Reshaping a minibinder for a bacterial JAB domain-containing protein

The target, a bacterial JAB domain-containing protein: MKDLFDYYEGEQERCGLIIDGAIFETPNVHPDPKEGFEIDAADVVRYIDQIEGIWHTHPGASSVLSGADKAYMEMWPDVSHFIVGLEGITEYKVENGVVLDANHIPR

The starting binder, 85 residues long: SKRKEEKLKKLADTYVAIPVKDGVDPDIIITLINAFDAIVEGDFKKAKEYLDSVKDRMKKEKHPAAKALYKVVKAYYEYEYALSQ

Predicted starting complex, target first:
């Protein structure tokens, strides 16, 4: 997943999916894309049976999840979550409703 | 497909529990469940009626999981309806 670093660009959160091991960027449809991200529900429905992971970027910040990120991950327990930050990429997983650090790729 | 239906059902069930606990009107949540079930049955007229019945309330809804549930069920309706044409 080191290729997610290529998406760490700009002042707005970028986001997308991991499908068949590949990075797939989706439009950030959040009303305030500097402060959060949202995957378009049409993309969710279209790809739901193929999604392996969900990723987003933290412009100017670390890969540590926010409270909002934690709440989002809890709504998606069956996929890997990747946050791209200044220092690296942190992977989170959900086990029994609990969000856990699963891996870290330093820059 | 049956796999897609199963995955969407699991996601929707995750979205249902939080809004009710947080005081979202249960009637909205029940209506969205009924819309989902109508989509699964292929009753697109009934699914649309359910979605339309909560549409204006959902414009004002602030709870993130309730909004997510509505958006997903509406997108599922549109996806399956398009395939049925």
């Amino acid at each position: 997943m080191k290729d997610l670093f290529d998406y760490y660009e700009g002042e707005q959160e970028r986001c997308g999916l991991i499908i068949d091991g590949a990075i797939f960027e989706t439009p950030n449809v959040h009303p305030d894309p500097k402060e959060g991200f949202e995957i378009d529900a049409a993309d969710v429905v279209r790809y739901i049976d193929q999604i392996e992971g969900i990723w987003h970027t933290h412009p100017g910040a670390s890969s540590v999840l926010s409270g909002a990120d934690k709440a989002y991950m809890e709504m998606w327990p069956d996929v890997s979550h990747f946050i791209v930050g200044l220092e690296g990429i942190t992977e989170y997983k959900v086990e029994n409703g609990v969000v856990l650090d699963a891996n870290h790729i330093p820059r | 497909s049956k796999r897609k239906e199963e995955k969407l059902k699991k996601l929707a069930d995750t979205y249902v529990a939080i809004p009710v606990k947080d005081g979202v009107d249960p009637d909205i949540i029940i209506t969205l469940i009924n819309a989902f079930d109508a989509i699964v049955e292929g009753d697109f007229k009934k699914a649309k009626e359910y979605l339309d019945s909560v549409k204006d309330r959902m414009k004002k809804e602030k709870h993130p999981a309730a909004k997510a549930l509505y958006k997903v069920v509406k997108a599922y309706y549109e996806y399956e309806y398009a395939l049925s044409q």

The site on the target is a nonpolar patch including A41, V45, I48, M75 and W76, bordered by acidic E38, D49 and D78. The binder meets it with helix 1 (contacts from R3 to Y15) and helix 4 (K71 to Y79). All structures and binding effects here are computed, not observed. Replacements are always in the binder, and each variant is built on and compared with the incumbent, the best design so far.

What do S1P, K4E and Y76Q do to affinity?

Prediction: They reduce it sharply, and the binder shifts position. Binder K4 hydrogen-bonds to the backbone of target V45 and R46 and pairs with D49; glutamate, which would probably repel D49, finds no lasting partner. Q76 trades target V45 for E38, and P1 makes no stable contact.

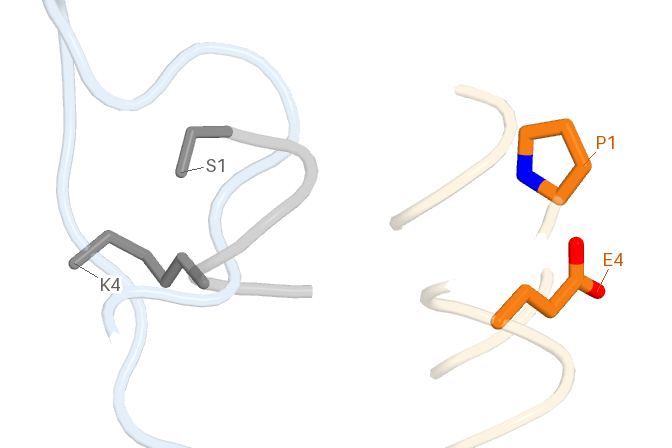
K4E and S1P, old binder laid onto the new pose, with old side chains gray, new ones orange and no target residue (blue elsewhere) close enough to draw. Dashes in these pictures mark polar contacts in a single prediction; some don't hold up in repeat predictions, and the text doesn't count them.

Does the R3K, V16I, A75K variant lose affinity?

Prediction: Yes, a great deal. K3 keeps arginine's contacts with target D49, and position 16 stays off the interface. In helix 4, K75 adds target A42 to A41 and V45, but a long, charged side chain may suit that nonpolar surface poorly.

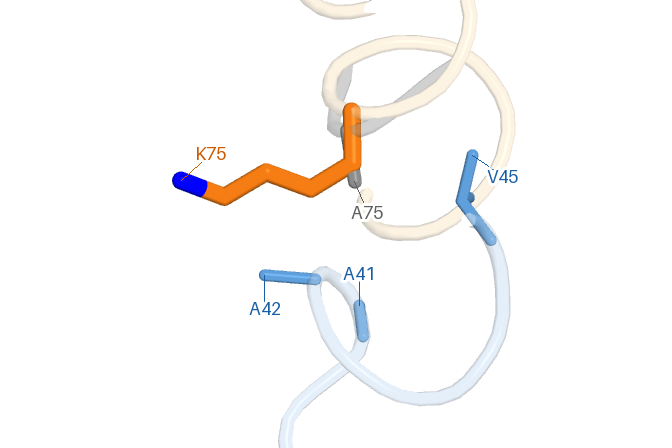
A75K with target A41, A42 and V45.

Would K10R, K71L and V72E disrupt binding?

Prediction: Yes, severely, leaving no reliable placement. Leucine cannot reproduce binder K71's salt bridge to target E38, and E72 would bring charge near target A41 and V45. R10 could in principle still pair with target D78.

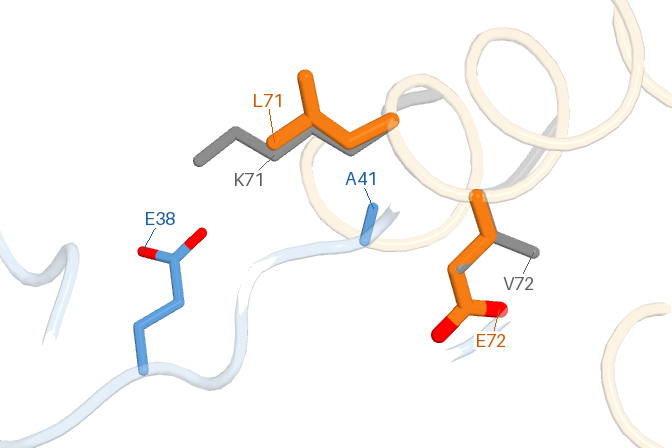
V72E and K71L laid onto the earlier pose, with target E38 and A41.

Is the K4E, K7E, Y15Q variant stronger, weaker or unchanged?

Prediction: Much weaker, and differently docked. Helix 1 loses K4's bonds, K7's contact with target I48, and Y15's hold on target M75 and W76. E4 only grazes target P31, while E7 lands near the like-charged target D40. Acids seem ill suited to this acid-rimmed site.

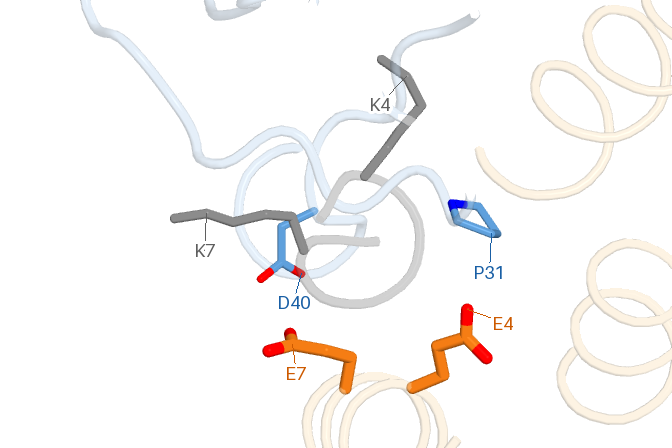
K4E and K7E, old binder laid onto the new pose, with target P31 and D40.

True or false: K4R, L11Y and Y15F weaken binding.

Prediction: True, greatly. R4 keeps the salt bridge to target D49 but misses the R46 backbone. Y11 still rests on target W76, and F15, lacking a hydroxyl, keeps M75 but drops the hydrogen bond to W76. These modest changes do not clearly explain so large a loss.

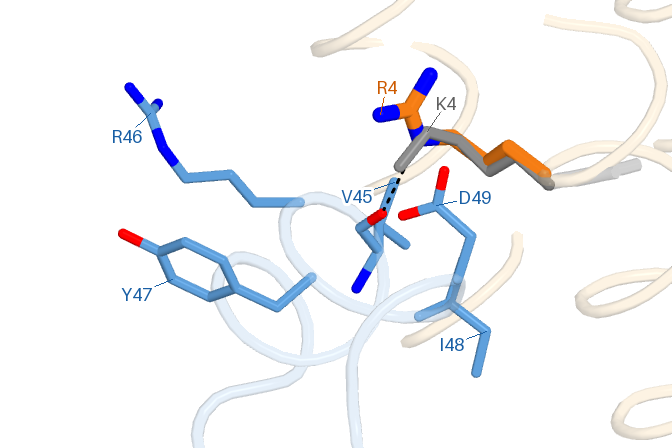
K4R with target V45 through D49.

What's the verdict on L8T, V72A and Y79L?

Prediction: Very unfavourable, with no convincing complex. All three positions border target V45, and L8 also covers I48. Shrinking them together probably leaves that nonpolar surface poorly covered.

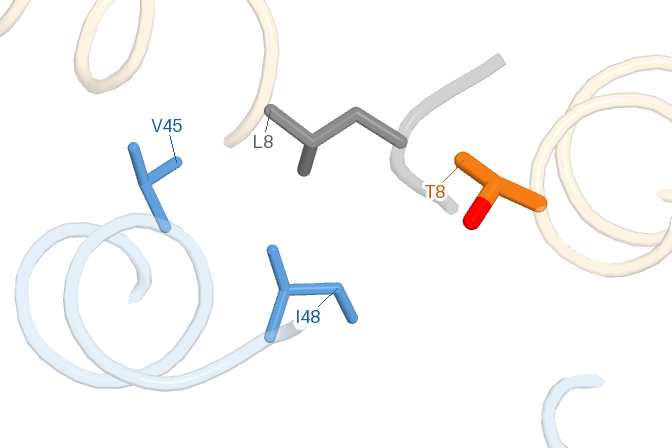
L8T laid onto the earlier pose, with target V45 and I48.

How do L8Q, K10V and K71Q affect affinity?

Prediction: They lower it steeply, and the binder settles elsewhere. Polar Q8 leaves target V45 and I48, and the salt bridges to target D78 and E38 vanish. Q71 instead reaches target W76 and the M75 backbone, apparently poor compensation.

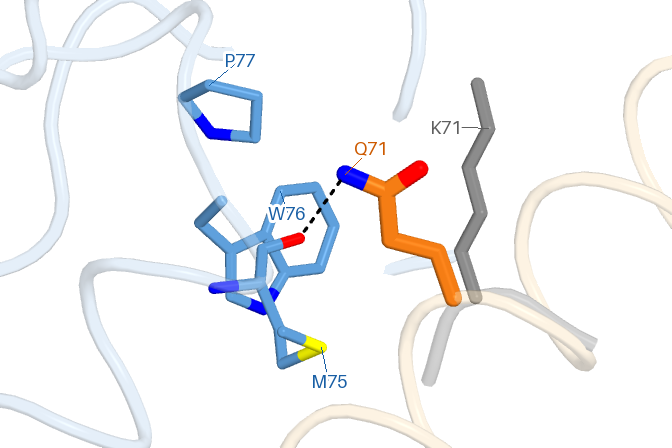
K71Q, old binder laid onto the new pose, with target M75, W76 and P77.

Does the D13E, P64L, A68S variant lose affinity?

Prediction: No, it gains affinity and becomes the incumbent. None of these positions had a lasting target contact. Now, in helix 4, L64 lies against target A71 and M75, and S68 against M75, which binder I18 also reaches. E13 stays clear. Enclosing the greasy methionine plausibly helps, and replacing proline may steady the helix, but the contributions cannot be separated.

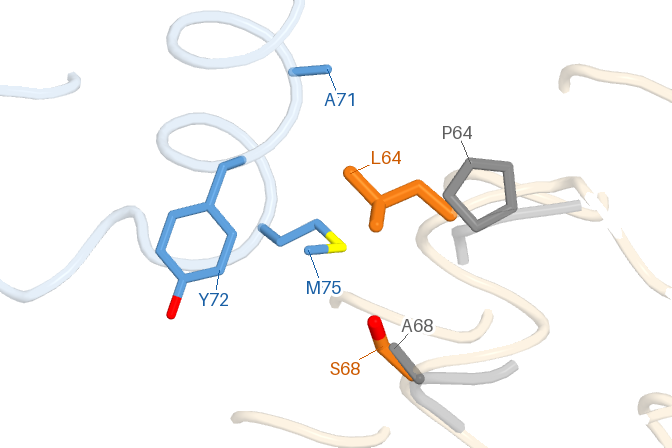
P64L and A68S with target A71, Y72 and M75.

Would K4F, L8F and T14F disrupt binding?

Prediction: Yes, badly; no dependable pose emerges. Phenylalanine cannot form K4's polar bonds. The rings may also crowd the places where L8 meets target V45 and I48, and T14 meets target M75 and P77.

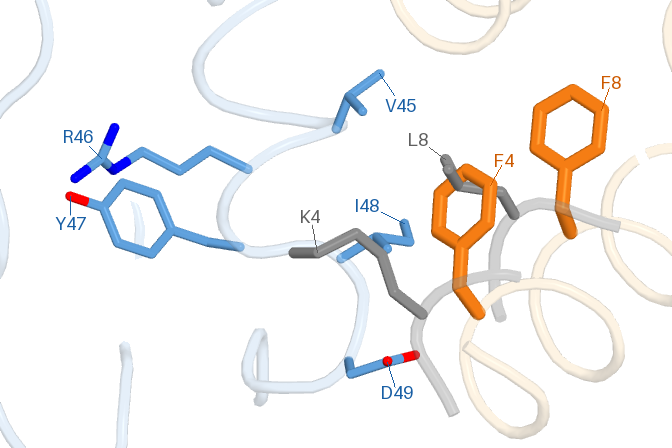
K4F and L8F with target V45 through D49.

Where do K7R, K71E and Y79H belong: stronger, weaker or no change?

Prediction: Far weaker. R7 exchanges packing on target I48 and D49 for backbone hydrogen bonds to I48 and I51, and H79 still touches target V45. Reversing the charge at 71 removes the salt bridge to target E38, a plausible cost that small packing gains at binder K10 and A75 do not offset.

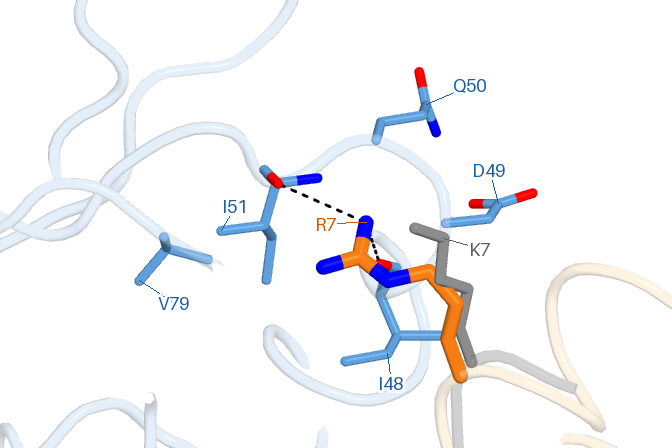
K7R with target I48, D49, Q50 and I51.

True or false: K7R, L8Q and L64V make a weaker binder.

Prediction: True, by a wide margin, with no trustworthy docking. Glutamine again puts a polar group where leucine covers target V45 and I48, and shorter V64 may fall short of target A71 and M75. R7's share is unclear.

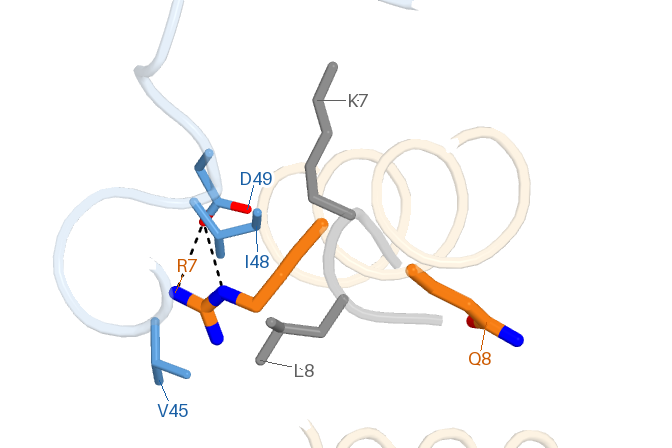
K7R and L8Q with target V45, I48 and D49.

What's the verdict on K4Q, K10L and V72A?

Prediction: Strongly unfavourable; the binder has no well-defined position. Helix 1 gives up the charges that pair with target D49 and D78, probably a greater cost than trimming V72, which only brushes the target.

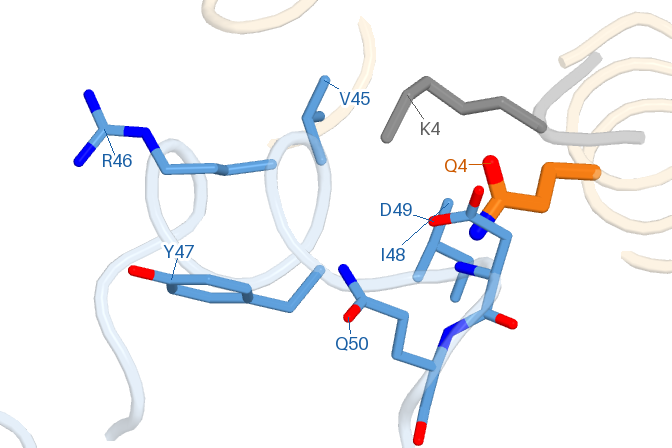
K4Q laid onto the earlier pose, with target V45 through Q50.

What happens to affinity with R3H, K4R and A75I?

Prediction: It falls heavily, and no credible complex forms. Histidine may not match R3's hydrogen bond to the target D49 backbone, and branched isoleucine may not fit where A75 meets target A41. R4 at least conserves the charge.

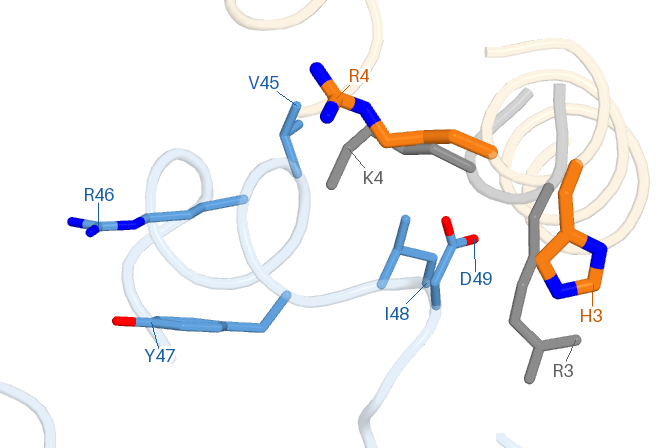
K4R and R3H with target V45 through D49.

Does the K7Y, T14A, V72W variant lose affinity?

Prediction: Yes, drastically, and its placement is uncertain. Large rings replace K7 beside target I48 and D49, and V72 beside target V45, possibly forcing the surfaces apart. A14 offers target M75 and P77 less to touch.

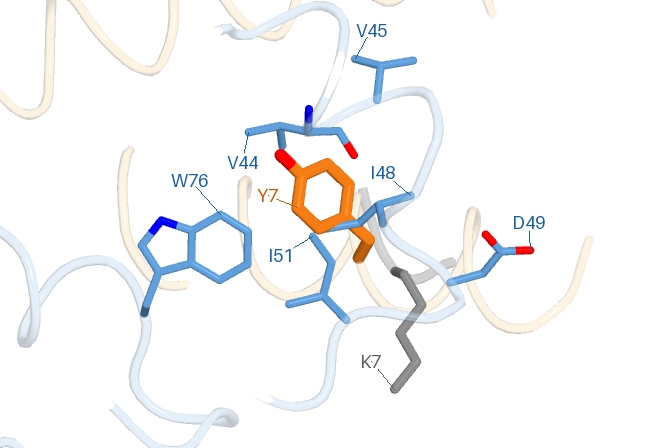
K7Y laid onto the earlier pose, with target V45, I48, D49 and W76.

Would K4R, A17K and P19A disrupt binding?

Prediction: No, they enhance it, giving a new incumbent. R4 retains lysine's contacts with target V45, R46, I48 and D49, while positions 17 and 19 remain off the interface. Binder Y15 even loses its hydrogen bond to target W76, so that bond looks dispensable. Contacts do not explain the gain; removing a proline may stabilise helix 1.

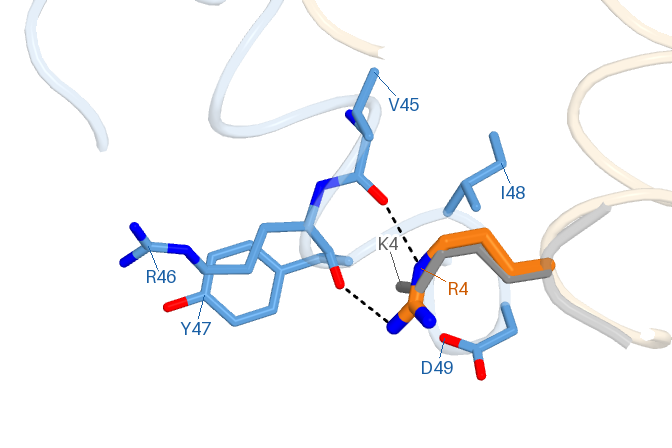
K4R with target V45 through D49.

Is the L8P, K10Y, A75S variant stronger, weaker or unchanged?

Prediction: Much weaker, without a settled pose. Proline probably distorts helix 1 just where it covers target V45 and I48. Y10 cannot form a salt bridge with target D78, and S75 brings a hydroxyl to nonpolar target A41.

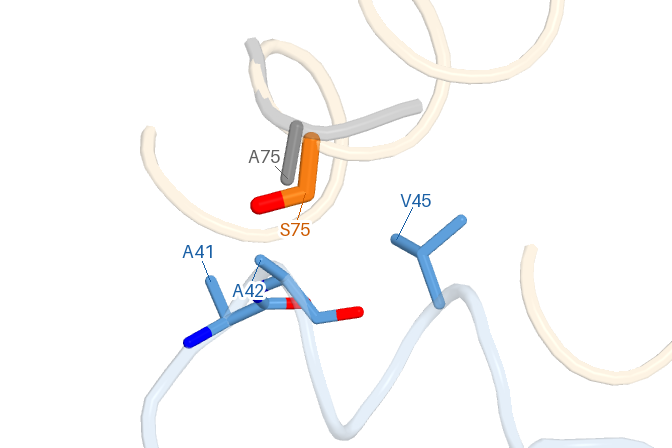
A75S laid onto the earlier pose, with target A41, A42 and V45.

True or false: R4K, K55E and L64I weaken binding.

Prediction: False; binding barely shifts, and the incumbent stays. K4 makes the same contacts as arginine, suggesting that either serves. E55, in helix 3, is away from the target, and I64 keeps target M75 while releasing A71.

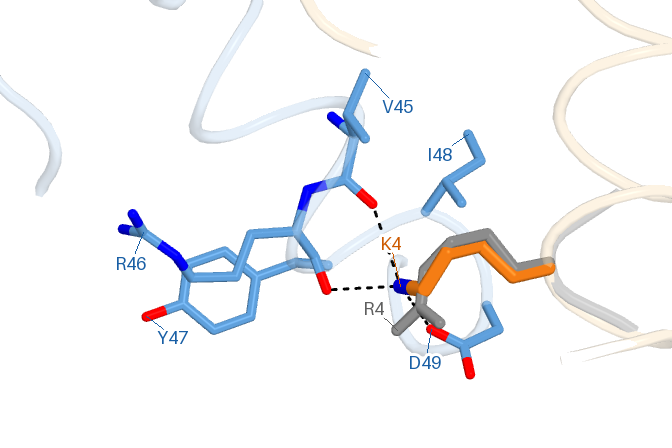
R4K with target V45 through D49.

What's the verdict on R3L, K7R and A65F?

Prediction: Unfavourable, with far weaker binding. L3 still touches target D49 but loses the backbone hydrogen bond, while R7 gains such bonds to I48 and D49. F65 adds target E74 to its M75 contact, yet binder I18 and S68 lose M75, perhaps displaced by the ring.

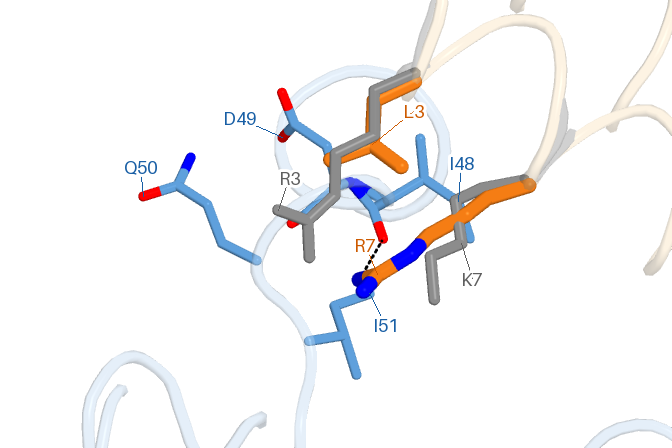
K7R and R3L with target I48, D49, Q50 and I51.

The best design carries K4R, D13E, A17K, P19A, P64L and A68S, and is predicted to bind far better than the start, through a confidently modelled interface: SKRREEKLKKLAETYVKIAVKDGVDPDIIITLINAFDAIVEGDFKKAKEYLDSVKDRMKKEKHLAAKSLYKVVKAYYEYEYALSQ

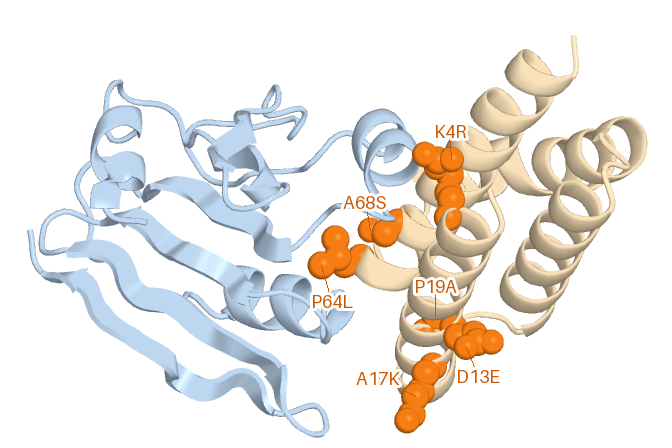
The final complex, target pale blue and binder pale orange, with side chains changed from the start as orange spheres.

What does this target want? Since replacements come in groups, each preference is an inference. The predictions favor positive side chains facing the acidic rim: binder R3 and either arginine or lysine at 4 for target D49, K10 for D78, and K71 for E38. They favor keeping K7 and L8 against target I48, with L8, Y76 and Y79 covering target V45, L11 on target W76, and a small alanine at 75 against target A41. Target M75 is best enclosed by binder T14, Y15, I18, A65, S68 and leucine or isoleucine at 64.

The predictions disfavor removing or reversing those charges, polar or proline replacements for L8, and added bulk at 7, 65, 72 or 75. Both predicted gains keep the anchoring chemistry and remove a helical proline at or beyond the edge of the interface.